# Fitting a helical minibinder to a C40 family peptidase

The binder covered a loop-rich surface of a C40 family peptidase from Membranihabitans. This patch combined tyrosines and a valine with small polar residues, lysines and an arginine.

Target sequence: MTTLLRYIFLFALATTLFHCSPKVKSVGHSKENSNVRQEVVATAYDQVGAPYRYGGASNKGFDCSGLVYYSFVKHNFTLPRTAHDMMNYGKKVDRQKVMPGDLAFFKNVGRKIDHVAIVYKTDKTGVWLLHSTTSKGVVLQSLDESKYWSKRLVQFNRIISDQAL

Starting binder, 78 residues: DDELRAEIREHMRVAVRIARELEEAHRAGRPSPELRRELRQHIVSLRYLIEEAEEEGEDPNDYEEARRTLAEIEQLLA

Computed backbone of the complex, before any changes:
């Protein structure tokens, strides 16, 4: 958003040239408006409605870590394929500092980490998850309104660091 | 827990479907190690989730049919 306003010229007087030139800056600012976190989250969000598929990591179906793997690898991040191994990547993040693109880890059906979700957003109702579940496939779901997932939550990790910030 | 019961129901539905696919594959002479492994994972998940439901106070009798179906599927895998 923004703008700018602007500008000059040579002269030019002006005119004109600038003309400013409808073609303008929209392209030149695409990378400044891009946020790798938002790009990863958008990639995962585009898969909402895809079915659950054991071992799946494509738009024909995903398991939980397959959705995470697909979304991150598409943006040049390296992650292992299983939720259990993904927990060893990045840094642990306190729940109140969680941001879009962070990962949430769960003990779903056992004593080991066997489920992972992408944080879509946080708002006054809590944390929202993008994940593929056996019962619903890829869905956007409130963590705080789900007794099932809230009970199973273990921790959050940040894979995409706050570089240069 | 409605979400716990939904997870159990869906795992059961998928397990029954895979078991039927395995029976057909067996009759056609084409074993499927991948389907057998997937089916075993659904069975493990079901036993864990049903145990959790009972520990949370649900009546064990509500899962008796599910257990009979699991036992039949386990015999298929044996």
């Amino acid at each position: 958003m923004t703008t700018l306003l602007r500008y000059i010229f040579l002269f030019a007087l002006a005119t004109t040239l600038f003309h400013c030139s409808p073609k303008v800056k929209s392209v030149g600012h695409s990378k400044e408006n891009s946020n790798v976190r938002q790009e990863v989250v958008a990639t995962a969000y585009d898969q909402v409605g895809a079915p659950y598929r054991y071992g799946g990591a494509s738009n024909k179906g995903f398991d939980c870590s397959g959705l995470v793997y697909y979304s991150f690898v598409k943006h040049n991040f390296t992650l292992p394929r299983t939720a259990h191994d993904m927990m060893n990547y990045g840094k642990k993040v306190d729940r109140q500092k969680v941001m879009p693109g962070d990962l949430a880890f769960f003990k779903n059906v056992g004593r080991k980490i066997d489920h992972v979700a992408i944080v879509y957003k946080t708002d006054k109702t809590g944390v929202w998850l993008l994940h593929s579940t056996t019962s619903k496939g890829v869905v956007l779901q409130s963590l705080d309104e789900s007794k099932y997932w809230s009970k199973r939550l273990v921790q959050f990790n940040r894979i995409i660091s706050d570089q240069a910030l | 827990d409605d979400e716990l019961r939904a997870e159990i129901r869906e795992h059961m539905r998928v397990a029954v479907r895979i078991a039927r696919e395995l029976e057909e594959a067996h009759r056609a002479g084409r074993p499927s190690p991948e389907l057998r492994r997937e089916l075993r994972q659904h069975i493990v998940s079901l036993r864990y989730l049903i145990e959790e439901a009972e520990e949370e106070g649900e009546d064990p009798n509500d899962y008796e049919e599910a257990r009979r179906t699991l036992a039949e599927i386990e015999q298929l895998l044996a």

Binder helix 1 lay against target T134, S135, K136 and Y148, while helix 2 ran from target Y54 past V109 to K151 and R152. All structures and outcomes here were computed, and none was verified by measurement. Each round mutated the running best, initially the starting binder. Residues belong to the binder unless assigned to the target.

## Round 1: I43A

I43, in helix 2, had no lasting target contact. Placed in the running best, I43A shifted predicted binding sharply for the worse. A43 made no contact either, but Q41 lost its hydrogen bond to target Y54. The isoleucine may have supported the binder's own fold.

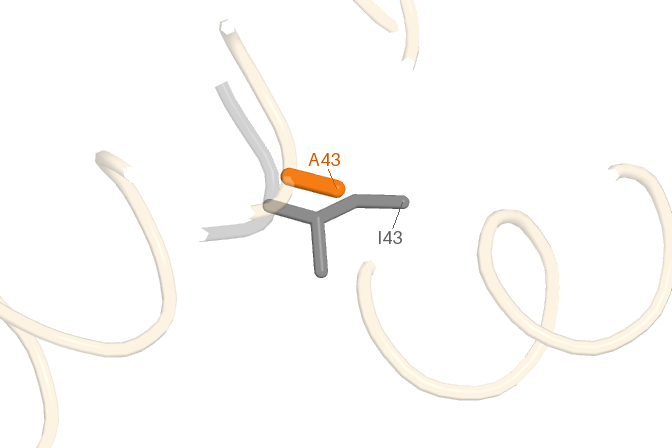
I43A, with the old side chain gray and the new one orange; target residues, blue in other close-ups, are too distant to appear. In every panel, a dashed line is a polar contact in that particular model; the text goes by what most predictions agree on, which may be fewer bonds.

## Round 2: A6E

A6, in helix 1, grazed target S135. Given A6E, binding was expected to diminish. E6 only brushed target K136, and the binder shifted. E3 gained contacts with target S146 and Y148 but lost its salt bridge to target K136, perhaps disturbed by the added negative charge.

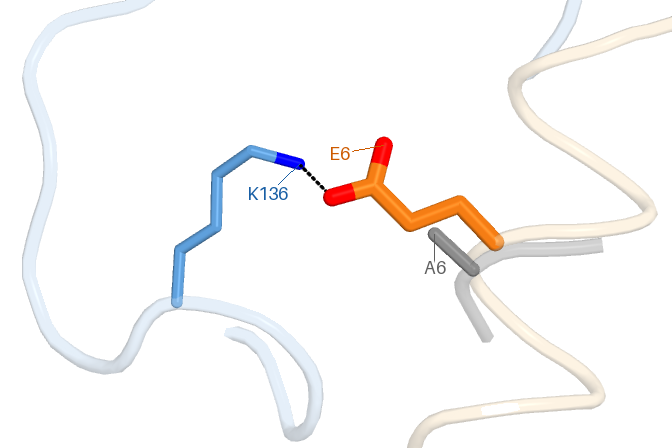
A6E beside target K136.

## Round 3: E10A

E10, in helix 1, rested against target T134 and S135. Compared with the running best, the E10A binder showed a predicted gain in affinity, and the mutation was kept. Alanine retained both contacts, probably without the cost of partly burying an unpaired charge.

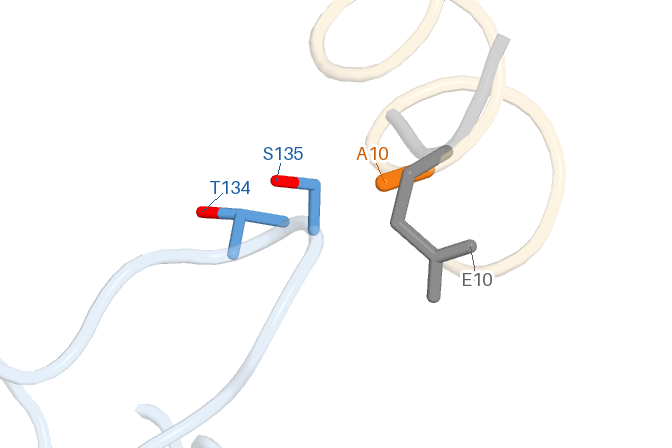
E10A with target T134 and S135.

## Round 4: D1L+R37Y+E56K

N-terminal D1 grazed target K147 and Y148. In helix 2, R37 brushed target Y54 and E56 formed a salt bridge with target K151. Carrying these mutations, the binder was predicted to bind far worse than the running best.

L1 made no stable contact, Y37 settled against target Y54, and E3 lost its hydrogen bond to target W149. K56 put a positive charge near target K151, making repulsion a likely contributor.

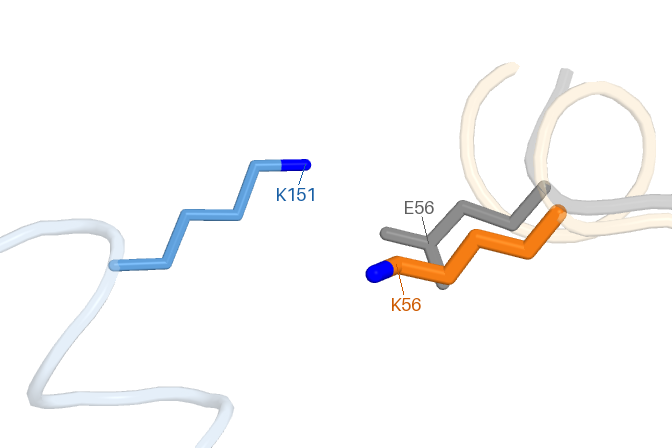
E56K beside target K151.

## Round 5: R37Y

R37Y alone replaced the arginine that skimmed target Y54. The predicted outcome was essentially unchanged affinity. Y37 again leaned on that tyrosine without evident benefit, pointing to D1L, E56K or both as the source of the previous loss.

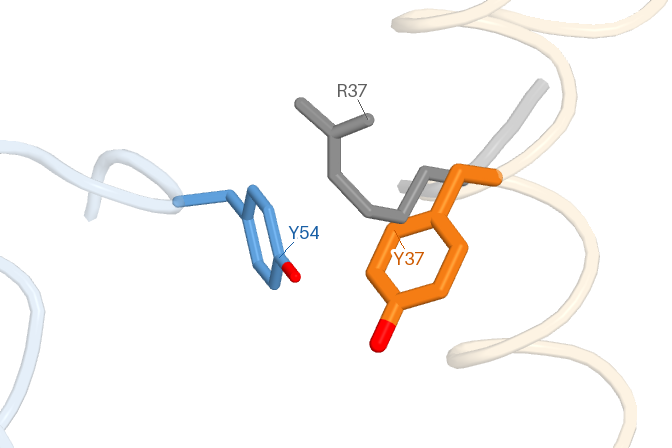
R37Y beside target Y54.

## Round 6: E52N

E52, in helix 2, formed salt bridges with target K151 and R152. Introducing E52N shifted modelled binding unfavorably. N52 hydrogen-bonded to target R152, and E7 gained a bond to the backbone of target S135, but these apparently could not replace the charge pairing.

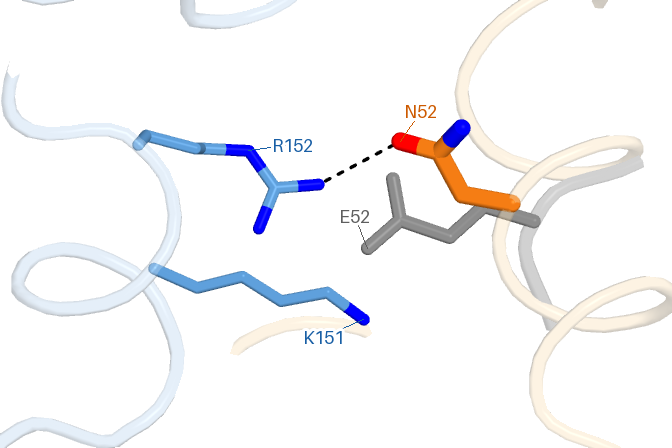
E52N with target K151 and R152.

## Round 7: E7R+H11Y+E56Y

In helix 1, E7 hydrogen-bonded to target S135 and lay against target Y148, while H11 touched target T134. E56 paired with target K151. Given these mutations, the model expected greatly diminished binding. It could not place the binder reliably, so neither new contacts nor an individual cause could be assigned.

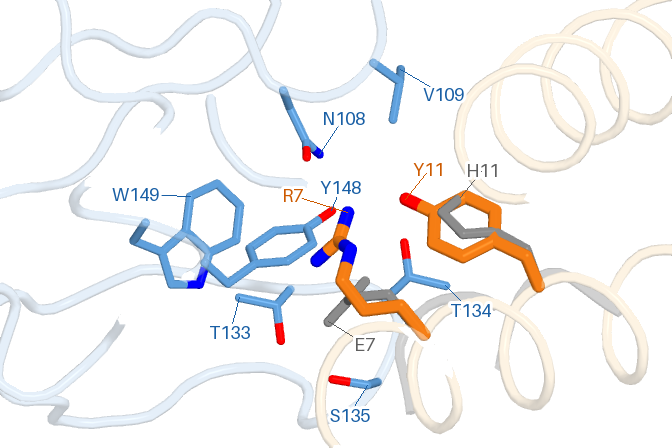
E7R and H11Y, overlaid on the earlier design's pose, near target T134, S135 and Y148.

## Round 8: Y48V

Y48, in helix 2, covered target V109 and G110. Relative to the running best, Y48V showed little change in predicted affinity and was not adopted. Valine touched only target V109, suggesting that the ring's longer reach was dispensable.

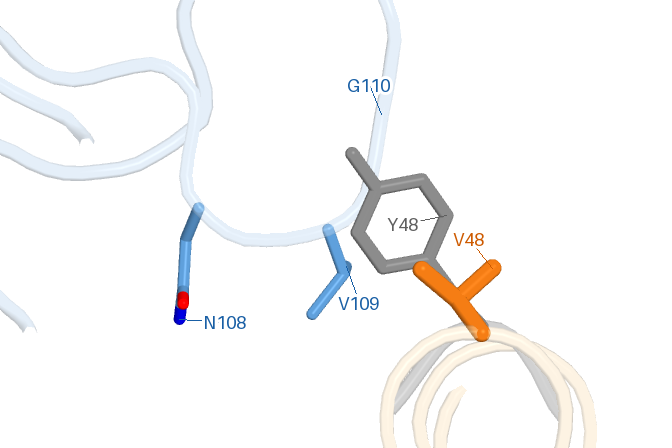
Y48V with target N108, V109 and G110.

## Round 9: Y48M

Y48 still lay over target V109 and G110. Carrying Y48M, the binder was predicted to bind worse. Methionine, like valine, kept only the contact with target V109, so the contacts did not explain their different outcomes.

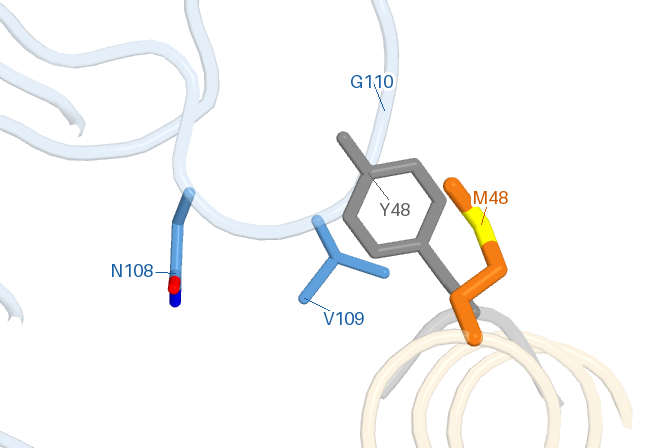
Y48M with target N108, V109 and G110.

## Round 10: Q41H

Q41H replaced a helix 2 glutamine resting on target Y54. The prediction was a gain of affinity, and this became the running best. H41 kept that contact, while E7 gained a hydrogen bond to the backbone of target S135 and H11 gained one to target T134. The ring may have seated the whole binder better.

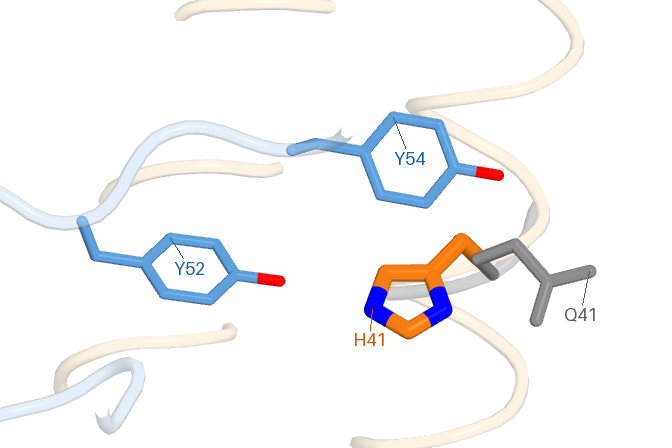
Q41H with target Y52 and Y54.

## Round 11: E7Y+A10Q+E56D

E7 engaged target S135 and Y148, A10 met target T134 and S135, and E56 paired with target K151. Together, the mutations shifted computed binding very unfavorably, leaving no dependable bound arrangement. Larger helix 1 residues may have crowded the target loop, although shortening E56 could also have mattered.

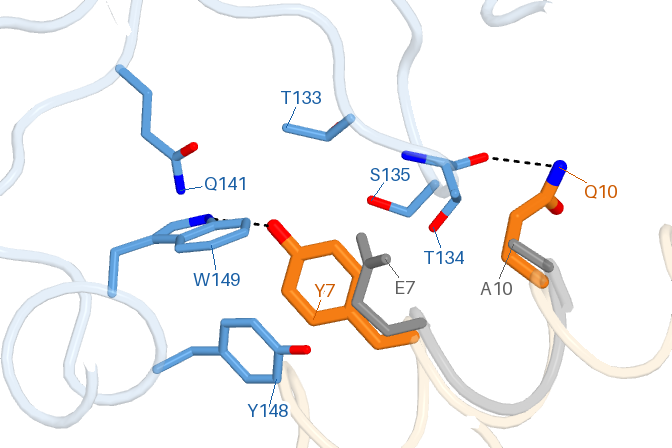
E7Y and A10Q near target T134, S135 and Y148.

## Round 12: R37E

R37 made only glancing contact with target Y54. Given R37E, expected binding was about the same, and arginine stayed. Glutamate was equally peripheral, suggesting that charge mattered little here.

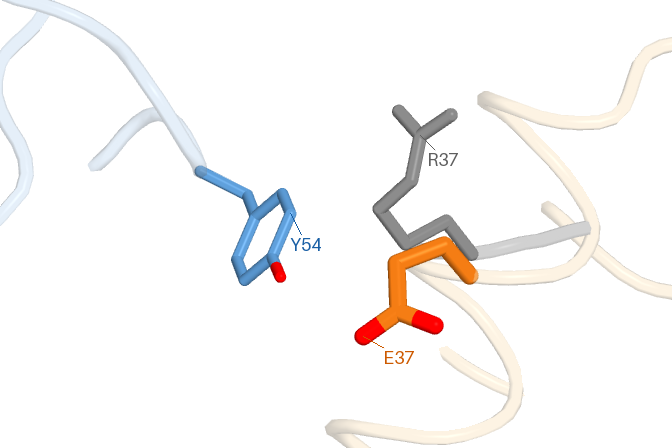
R37E beside target Y54.

## Round 13: E3Y+E38M+H41L

E3, in helix 1, formed a salt bridge with target K136, hydrogen-bonded to target Q141, S146 and W149, and touched target Y148. E38 and H41 met target Y54 from helix 2. Against the running best, this variant showed a large predicted loss of affinity.

Y3 lay against target K136, Y148 and W149, hydrogen-bonding only to the last. M38 stayed on target Y54, whereas L41 left it and grazed target V109. Elsewhere, V14 and V44 gained packing, L4 and L49 lost some, and H11 lost its hydrogen bond. Dismantling the E3 network and removing the H41 ring were both plausible causes.

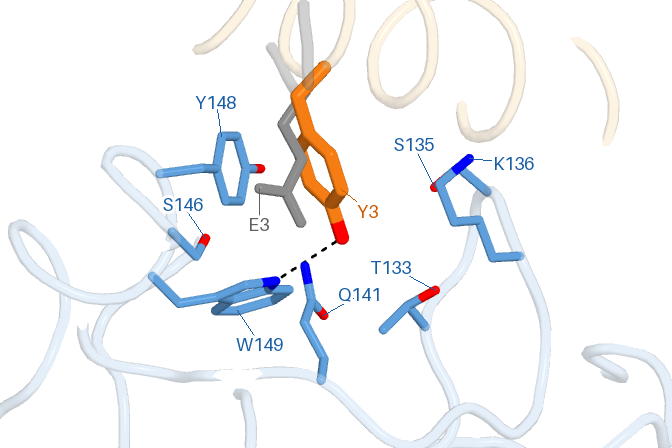
E3Y among target K136, Q141, S146, Y148 and W149.

## Round 14: H11S

H11 both pressed against and hydrogen-bonded to target T134. Carrying H11S, the binder was modelled to bind far worse. Serine scarcely reached that threonine, E3 lost its salt bridge, and S45 and L49 came off target V109. Histidine's reach probably helped position both helices.

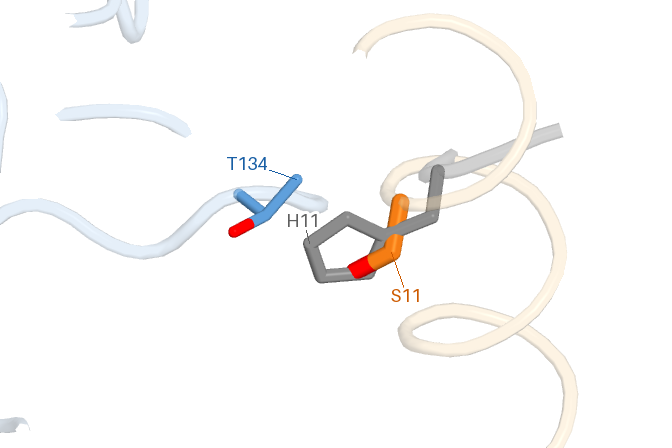
H11S beside target T134.

## Round 15: E52P

E52P replaced the glutamate bridging target K151 and R152. The predicted outcome was a loss of affinity. Proline held no target contact and may have strained the helix. As with asparagine, the missing charge was a likely factor.

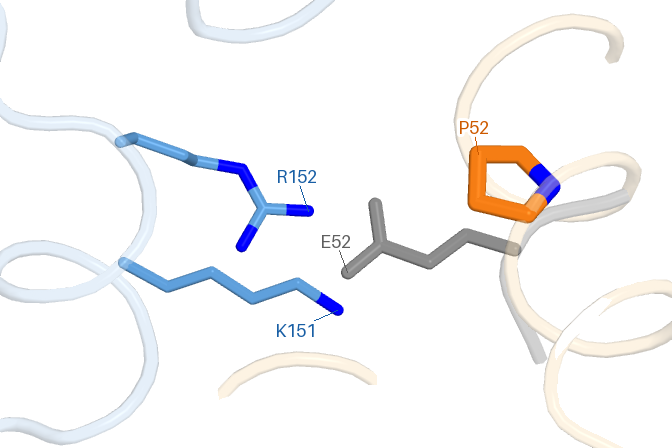
E52P with target K151 and R152.

## Round 16: V14I+S45A+D59P

V14 in helix 1 and D59 in a loop had no persistent target contacts, while S45 in helix 2 touched target V109. Placed in the running best, the mutations shifted predicted binding favorably, and all were kept.

I14 reached target Y52, A45 stayed against target V109, and P59 remained out of contact. Better nonpolar packing or a stiffer loop could have helped, but no mutation was tested alone.

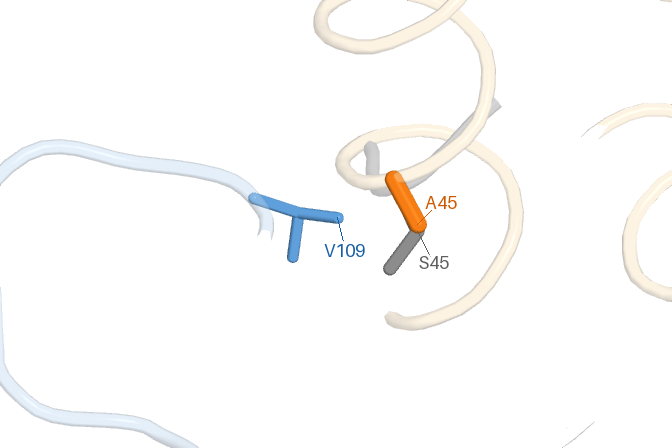
S45A beside target V109.

## Round 17: E7Q+E38Q+E56R

E7 engaged target S135 and Y148, E38 touched target Y54, and E56 paired with target K151. Given these mutations, much weaker binding was expected.

Q7 kept both partners but lost the backbone hydrogen bond, Q38 kept its contact, and R56 merely brushed target K151. E3 traded its hydrogen bonds for one to target S135. Removing acids opposite a basic surface probably contributed.

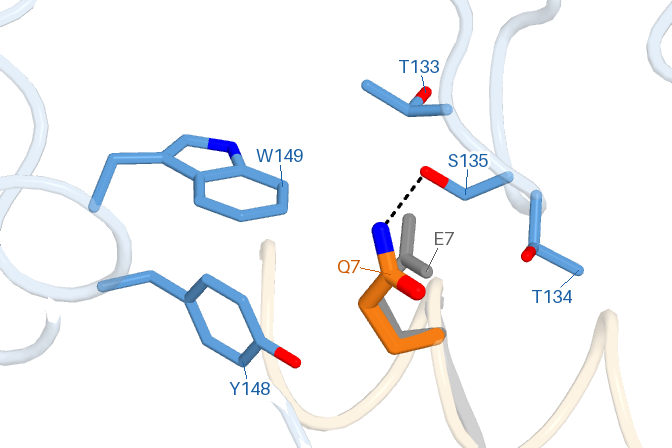
E7Q near target S135 and Y148, with the old binder overlaid on the new pose.

## Round 18: E7D+Y48M+E56F

E7 met target S135 and Y148, Y48 covered target V109 and G110, and E56 bridged to target K151. Compared with the running best, this variant showed a large drop in predicted affinity.

D7 hydrogen-bonded to target S135 and Y148 but lost the backbone bond, M48 touched only target V109, and F56 skimmed target K151. E3 and H11 lost hydrogen bonds to target W149 and T134, respectively. Y48M had been unfavorable alone, and the lost polar contacts likely added to the cost.

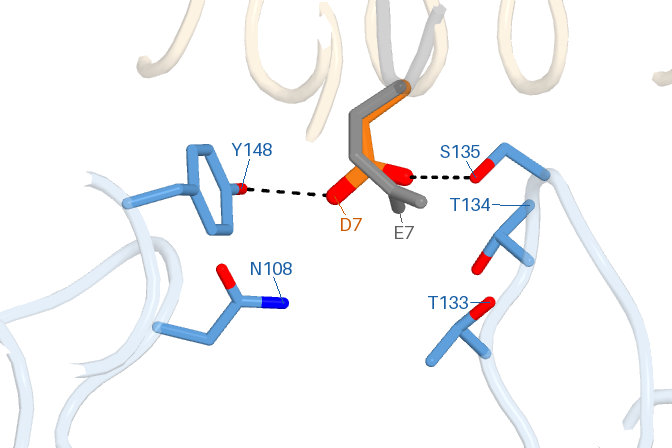
E7D near target T134, S135 and Y148.

## What this target wants from a binder

The best design carried E10A+V14I+Q41H+S45A+D59P. It was predicted to bind far better than the start, with a confidently modelled interface.

Final sequence: DDELRAEIRAHMRIAVRIARELEEAHRAGRPSPELRRELRHHIVALRYLIEEAEEEGEPPNDYEEARRTLAEIEQLLA

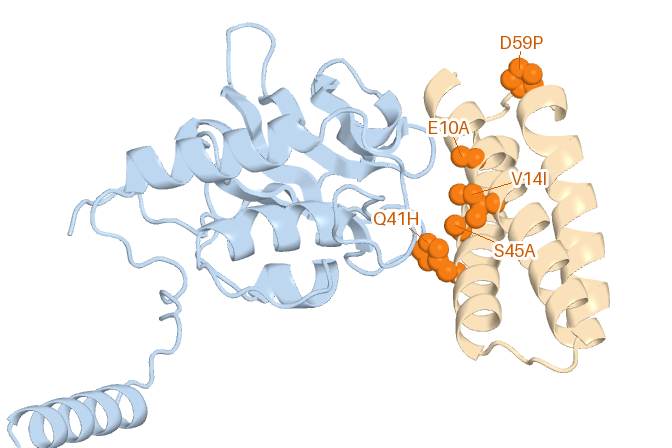
The final complex, with the target pale blue, the binder pale orange and side chains changed from the start as orange spheres.

On helix 1, the predictions favored a small alanine at position 10 and a hydrogen-bonding histidine at 11, both against target T134. Glutamates at 3 and 7 carried the polar network around target S135 and K136, although neither was mutated alone.

On helix 2, they favored histidine at 41 against target Y54 and glutamate at 52 facing target K151 and R152. Glutamate at 56 also appeared worth keeping, on evidence from combined mutations only. Nonpolar contacts filled out the interface: I14 on target Y52, which H42 also touched, A45 and L49 on target V109, and L4 and L49 on target Y148. Position 48 accepted tyrosine or valine, and position 37 tolerated either charge or an aromatic ring.

The predictions argued against an extra acid at 6, methionine at 48, removing the salt-bridging glutamates, and shrinking H11 or I43, even though I43 had no lasting contact with the target.